# A nanobody against a DUF5018 protein from Dysgonomonas

The nanobody covers a patch of β-strands and neighboring loops on its target, a DUF5018 domain-containing protein from Dysgonomonas. Aromatic and aliphatic side chains lie there beside charged ones. All structures here come from models, and every effect on binding is predicted from those models, not measured.

Target sequence, possibly one domain of the protein: MKKLIYTIFILAGCILLNNCSTPDDDIDADLALNQADKITRFRVYKNINEFYDATISHDDTTIVLSLPANMGLDKLQPEVIVSENAKVSPSSGAIQSFITPPVIYKVVAQDGTHIREYKVTVNNNLN

Starting nanobody: EVQLVESGGGLVRAGGSLRLSCAASLRSLLLVSAAIGWFRQDPGKEREFVAAIVLGIGLTSYPDSVKGRFTISKDNARNAVYLQMNNLKPEDTAVYYCAVDLLRRSGSTEYDYWGQGTQVTVSS

Predicted structure:
Amino acid sequence: MKKLIYTIFILAGCILLNNCSTPDDDIDADLALNQADKITRFRVYKNINEFYDATISHDDTTIVLSLPANMGLDKLQPEVIVSENAKVSPSSGAIQSFITPPVIYKVVAQDGTHIREYKVTVNNNLN
Amino acid sequence: EVQLVESGGGLVRAGGSLRLSCAASLRSLLLVSAAIGWFRQDPGKEREFVAAIVLGIGLTSYPDSVKGRFTISKDNARNAVYLQMNNLKPEDTAVYYCAVDLLRRSGSTEYDYWGQGTQVTVSS
């Protein structure tokens, strides 16, 4: 009972008690949620050793990927890397069609309030 | 820096199975952009690609010589990658190495870090 009550009151009670020494200022840093909502990699693999990285513009929220002419655009499985603790939809590795641009990728930051939508265009014009 | 440790090698009869493990020392196998590969080598010969997995999306690749017999998988709970080798043949005898590619670039086939290797011997 004392340890459980003490643990609960350390998290909430340090505000109420004022003179308790908090053992870890990193608790406040851990509660500061990341606002970053960026895609940092958009990649399509032809095979494990051959892949193509997109050009990403964060300011106008566009992504452009060029693939070789012999790759179809109907069922691609992009690897999508986002800001730490952010989430992306569609998820990384989800099968998507890029025949009709743009395809929207939505990133939600860890804080749940910062959101960025990327317009993705994939073509197969790379020589 | 990444340290890789292979285990699970040994002696087995033809037609048997072995499961190799590649464990990373701390901080590395959960990298979403990394790929893990298995390679094998006889003394005096070039290394042969055996299997690979892109950790973030689960994409796997195998050469025809092992396709259908070997399966690469990951276990995030154990921070490990496995190579399940079934229906082993004497020609599968080799030292098996795992390797990691942390900084993957288009057109690159090179892996950044390599394990020490584990011996697999398949007797007829």

Residues are numbered sequentially along each chain, not by an antibody scheme. Each mutant is compared with the parent sequence, meaning the best design so far.

## CDR2 and the surface around target Y45

In CDR2, the binder's I57 rests against the target's Y45, E79 and G93, and its L59 also leans on Y45. What happens with I57M and L59Q together? The pair is predicted to diminish binding sharply, and the mutant cannot be placed reliably on the target. A more flexible side chain and a polar one may cover the tyrosine poorly, though their effects cannot be separated.

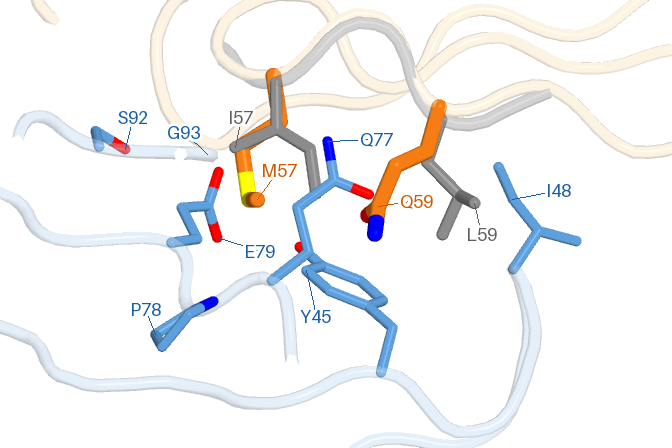
I57M and L59Q laid onto the parent's pose near target Y45, E79 and G93, with old side chains gray, new ones orange and target residues blue. The close-ups each come from a single predicted structure, whose polar contacts are dashed; the text counts only contacts that most of the models share.

The binder's S106, in CDR3, touches target F51 and hydrogen-bonds to its backbone. How does S106G fare alongside L59G, which removes the leucine beside Y45? The calculation strongly disfavors this mutant and finds no dependable pose. Glycine offers no side chain to either ring and loosens the backbone, so either change could be responsible.

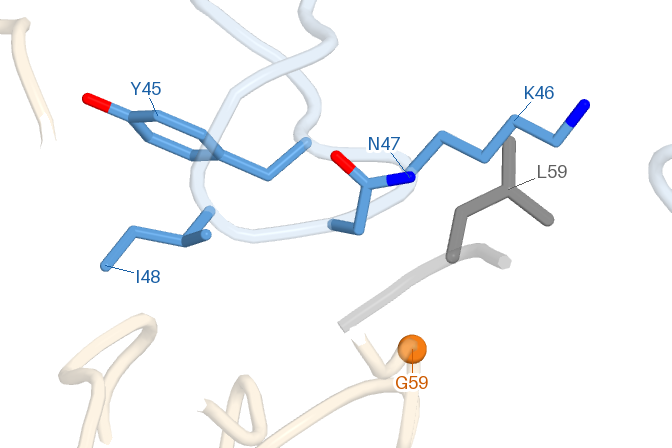
L59G, shown with target Y45, N47 and I48.

## The edge at target E79

The binder's L31, in CDR1, has no steady target contact, and its G56 only grazes E79. What do L31G and G56N do together? Predicted affinity increases greatly, and this mutant becomes the parent sequence. N56 lies against E79 and hydrogen-bonds to target S92, while G31 brushes I81. The binder's S33 also gains a hydrogen bond to E79. An amide plausibly suits this polar edge, and losing the leucine may let CDR1 settle closer, but neither change is tested alone.

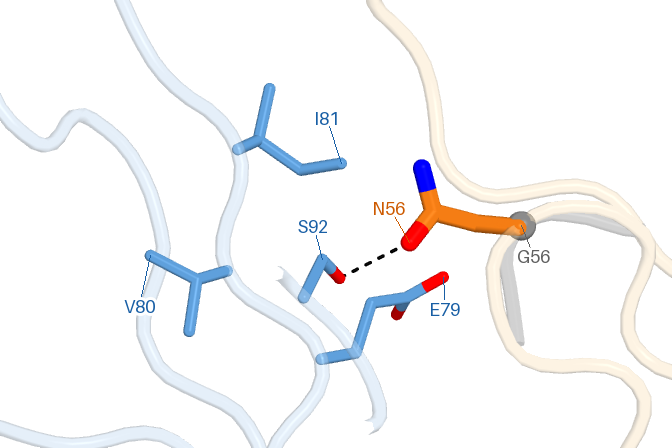
G56N, shown with target E79, I81 and S92.

In this parent, I57 contacts Y45, E79 and G93, and its backbone hydrogen-bonds to target Q77. What follows from I57T alone? The result is a large predicted loss, with no trustworthy pose. Threonine keeps the branching but is shorter and more polar, which suggests that the site needs isoleucine's nonpolar bulk.

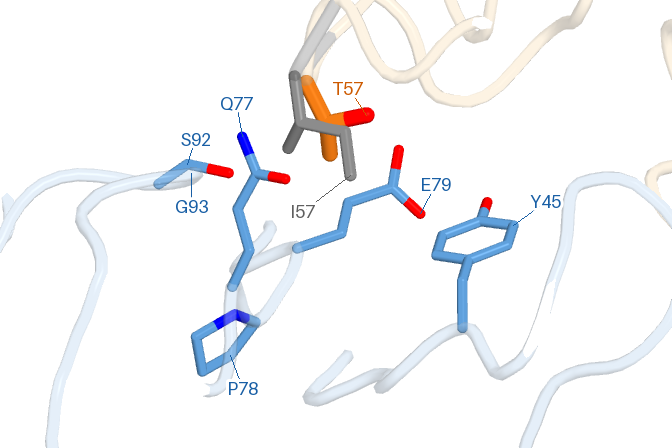
I57T laid onto the parent's pose, with target Y45, Q77, E79 and G93.

The binder's V54 nestles against target Y45 and I48. How does the interface respond to V54D? This change is predicted to be very damaging. D54 hydrogen-bonds to Y45 and still touches I48, but it brings a negative charge close to E79, and the binder's S61 loses contact with I48. Repulsion and the cost of burying a carboxylate probably outweigh the new bond.

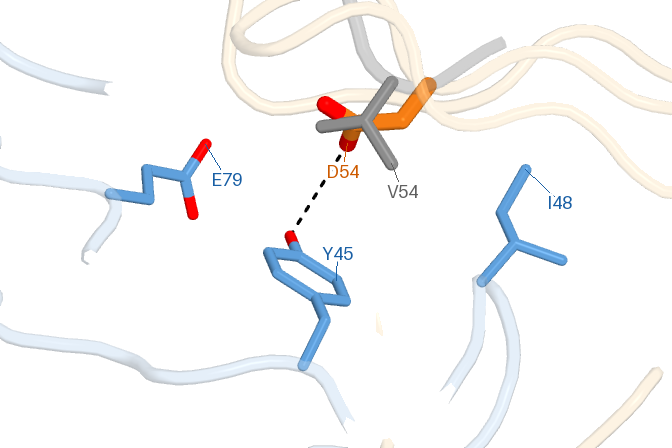
V54D, shown with target Y45, I48 and E79.

What about I57E, at the contact with Y45, E79 and G93, combined with S61V, where the serine touches I48? Predicted affinity decreases steeply, and the model settles on no reliable arrangement. A glutamate beside E79 is the likelier culprit, given the result with threonine, but V61 is never examined separately.

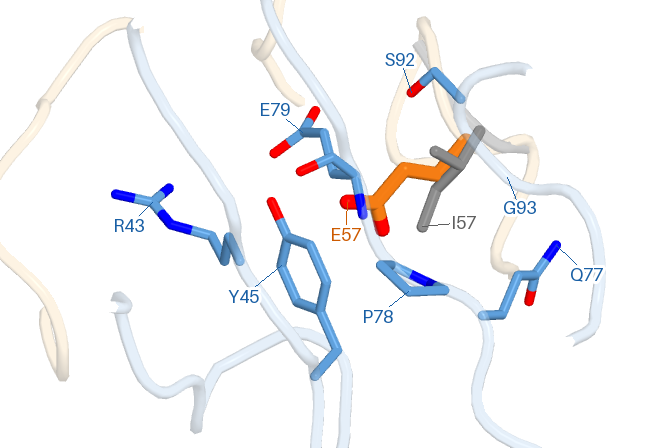
I57E laid onto the parent's pose, with target Y45, Q77, E79 and G93.

The binder's N56 touches E79 and hydrogen-bonds to S92. What does N56Y do here? It is heavily disfavored by the calculation. The ring spreads over E79, I81 and S92 without keeping the hydrogen bond. Elsewhere, the binder's L59 reaches N47 and its L103 backbone bonds to R41 and R43, but R104 loses its bond to I48 and S106 lets go of F51. The bulky ring may shift the binder at the expense of the CDR3 tip.

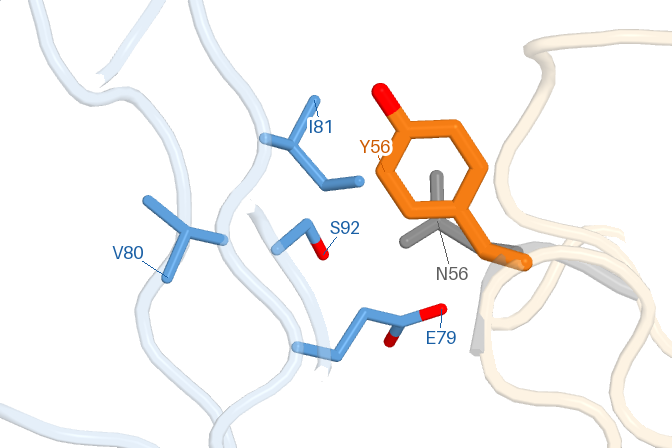
N56Y, shown with target E79, I81 and S92.

## CDR3 and the contacts around target I48 and F51

The binder's G107 makes a backbone-to-backbone hydrogen bond with target N49. What comes of G107Q together with V54I, at the contact with Y45 and I48? The pair is predicted to be tolerated, with no clear difference, so the parent sequence stays. I54 keeps valine's contacts, while Q107 only skims N49. N56 gains a hydrogen bond to E79 and L103 engages R43 and Y45, but R104 and S106 lose their bonds to the target backbone. These shifts may roughly cancel.

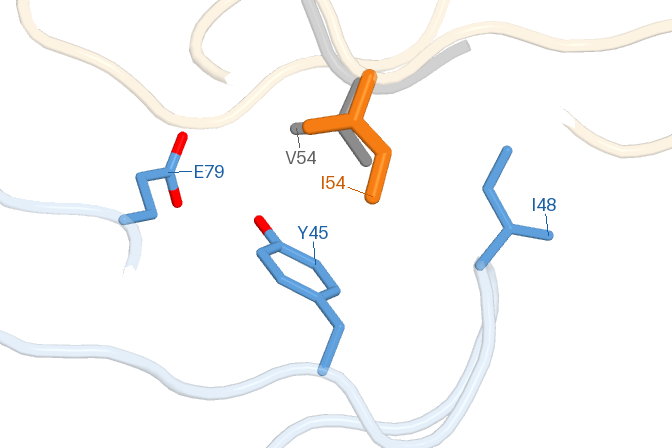
V54I, shown with target Y45, I48 and E79.

The binder's R104 touches F51, hydrogen-bonds to the backbone of I48 and lies near the target's R43. What is the effect of R104Q? It is predicted to boost binding, and the mutant becomes the parent sequence. Q104 stays against F51 and hydrogen-bonds to R43 and Y45. The neutral amide probably helps by removing the repulsion between neighboring arginines.

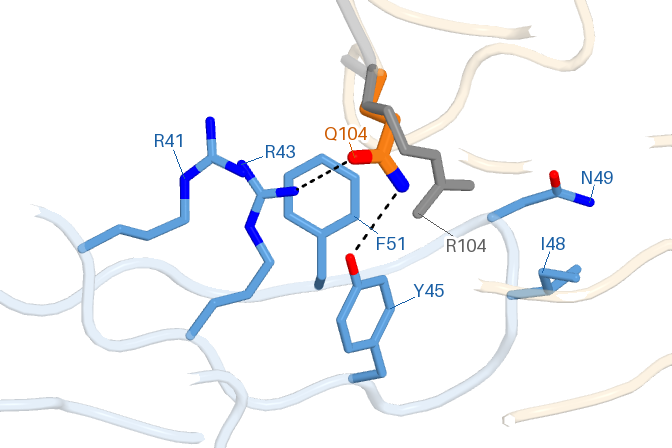
R104Q, shown with target R43, Y45, I48 and F51.

The binder's I53 makes only glancing contact with I48, while S106 touches F51 and bonds to its backbone. How do I53V and S106L compare? Predicted affinity is essentially unchanged, and neither change is kept. V53 remains peripheral, and L106 lies against target E50 and F51. L103 engages R43 and Y45, N56 trades its bond to S92 for one to E79, and Q104 loses its bond to Y45 and its contact with F51. Nonpolar contact may make up for the serine's hydrogen bond.

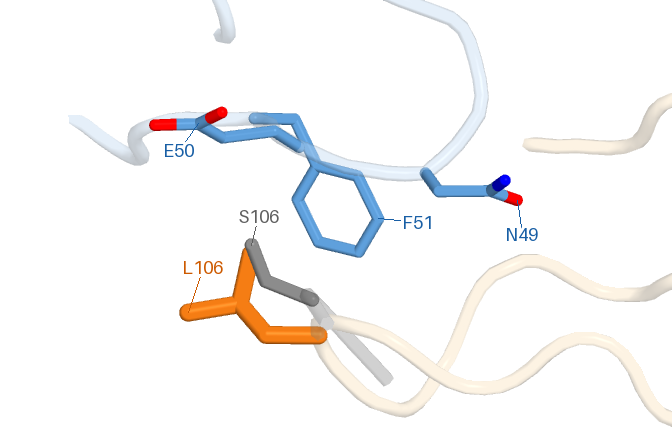
S106L, shown with target N49, E50 and F51.

The binder's A52 now scarcely reaches I48. What does the larger side chain of A52I bring? A large predicted loss follows. I52 does press against I48, but Q104 loses contact with F51. The contacts do not explain so large a drop, though crowding within the binder is possible.

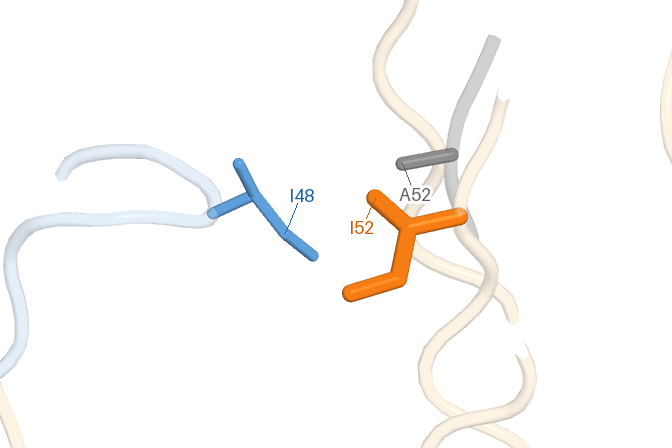
A52I, shown with target I48.

## CDR1 beside target R41

The binder's S33 hydrogen-bonds to target R41, Y45 and E79. What happens with S33H? Predicted affinity decreases, and the parent is retained. H33 rests against I81 without any of those bonds, and Q104 loses its bond to Y45. The ring seems too large for the place the hydroxyl occupies.

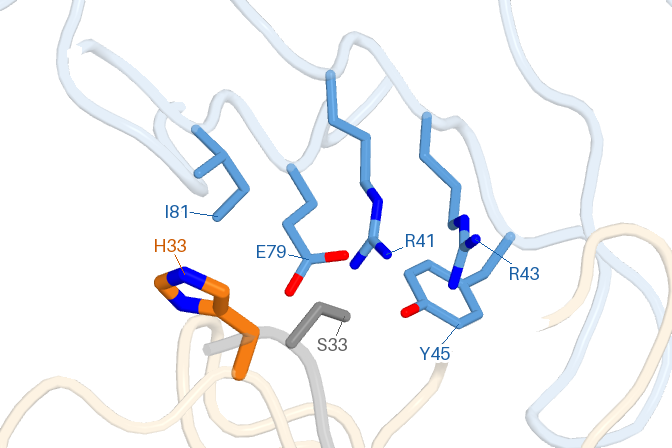
S33H, shown with target R41, Y45, E79 and I81.

How does S33R fare in place of the same hydrogen-bonding serine? It is predicted to diminish binding severely. The pose shifts, and R33 ends up against I81 with no salt bridge to E79. Q104 loses its bond to Y45 and its contact with F51. Size is again a likely cause, perhaps compounded by a positive charge near R41.

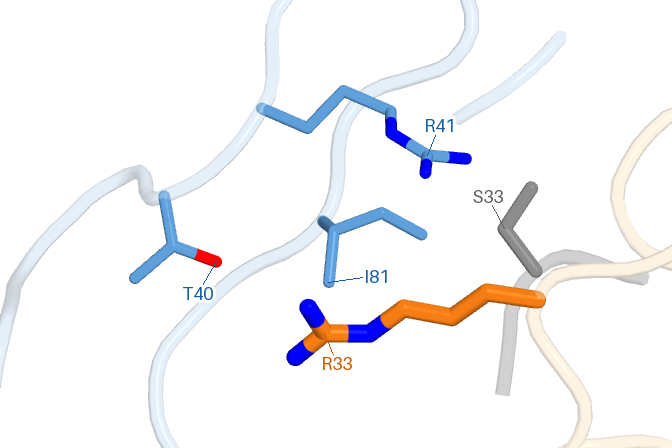
S33R with the old binder laid onto the new pose, near target T40, R41 and I81.

What if S33W replaces that serine while N56R replaces the asparagine that meets E79 and S92? The combination is predicted to be highly damaging, and no credible pose emerges. This fits the earlier results with large residues at both positions, without showing which matters more.

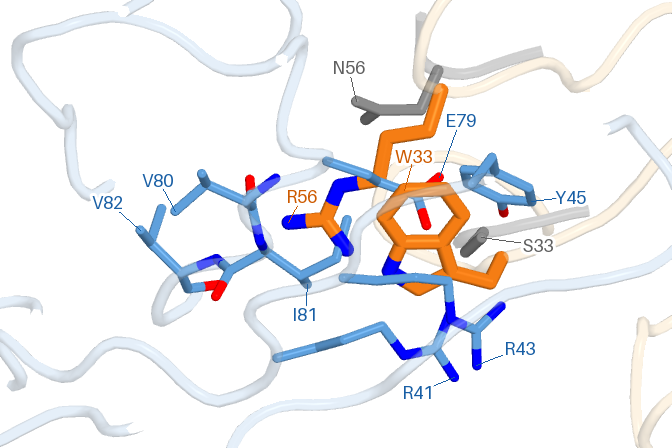
S33W and N56R laid onto the parent's pose, with target R41, Y45, E79 and I81.

## The CDR3 tip at target F51

The binder's S106 still touches F51 and bonds to its backbone. What does S106P do? Proline is predicted to be advantageous, and the change is kept. P106 lies against F51 without the hydrogen bond. L103 gains a backbone bond to R43 and contacts with Y45 and F51, while Q104 gives up its bond to Y45 and its contact with F51. Since similar L103 contacts accompany leucine at 106 without a predicted gain, proline's stiffening of the loop may be what matters.

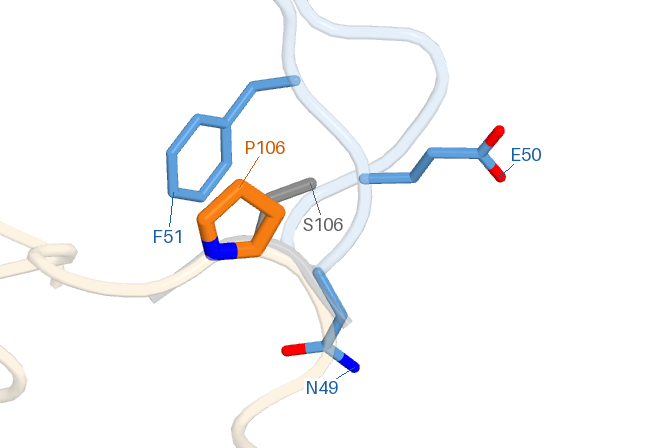
S106P, shown with target N49, E50 and F51.

## What this target wants from a binder

The best design carries L31G, G56N, R104Q and S106P. It has a confidently modelled interface and is predicted to bind far better than the starting nanobody.

Final nanobody: EVQLVESGGGLVRAGGSLRLSCAASLRSLLGVSAAIGWFRQDPGKEREFVAAIVLNIGLTSYPDSVKGRFTISKDNARNAVYLQMNNLKPEDTAVYYCAVDLLQRPGSTEYDYWGQGTQVTVSS

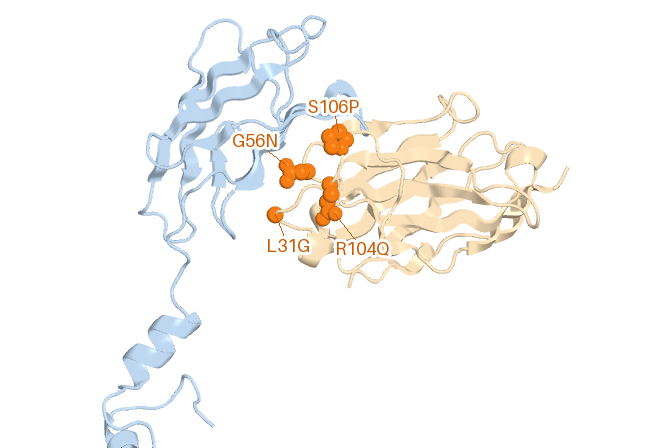
The final complex, with the target pale blue, the binder pale orange and side chains that differ from the start as orange spheres.

The predictions favor aliphatic cover for the target's Y45 and I48, supplied by the binder's V54, I57 and L59, with S61 alongside. Isoleucine appears acceptable at 54, whereas every mutant that replaces I57 or L59 shows a large predicted loss.

At the polar edge, they favor compact hydrogen-bonding side chains: the binder's S33 for target R41 and E79, and N56, introduced together with G31, for target S92. In CDR3, they favor L103 and P106 against F51 and a neutral residue at 104, with the backbones of L103 and G107 bonding to target R43 and N49.

The calculations argue against a negative charge near the target's E79, a positive charge beside its R43, and bulky side chains at binder positions 33, 52 and 56, even when these add new contacts.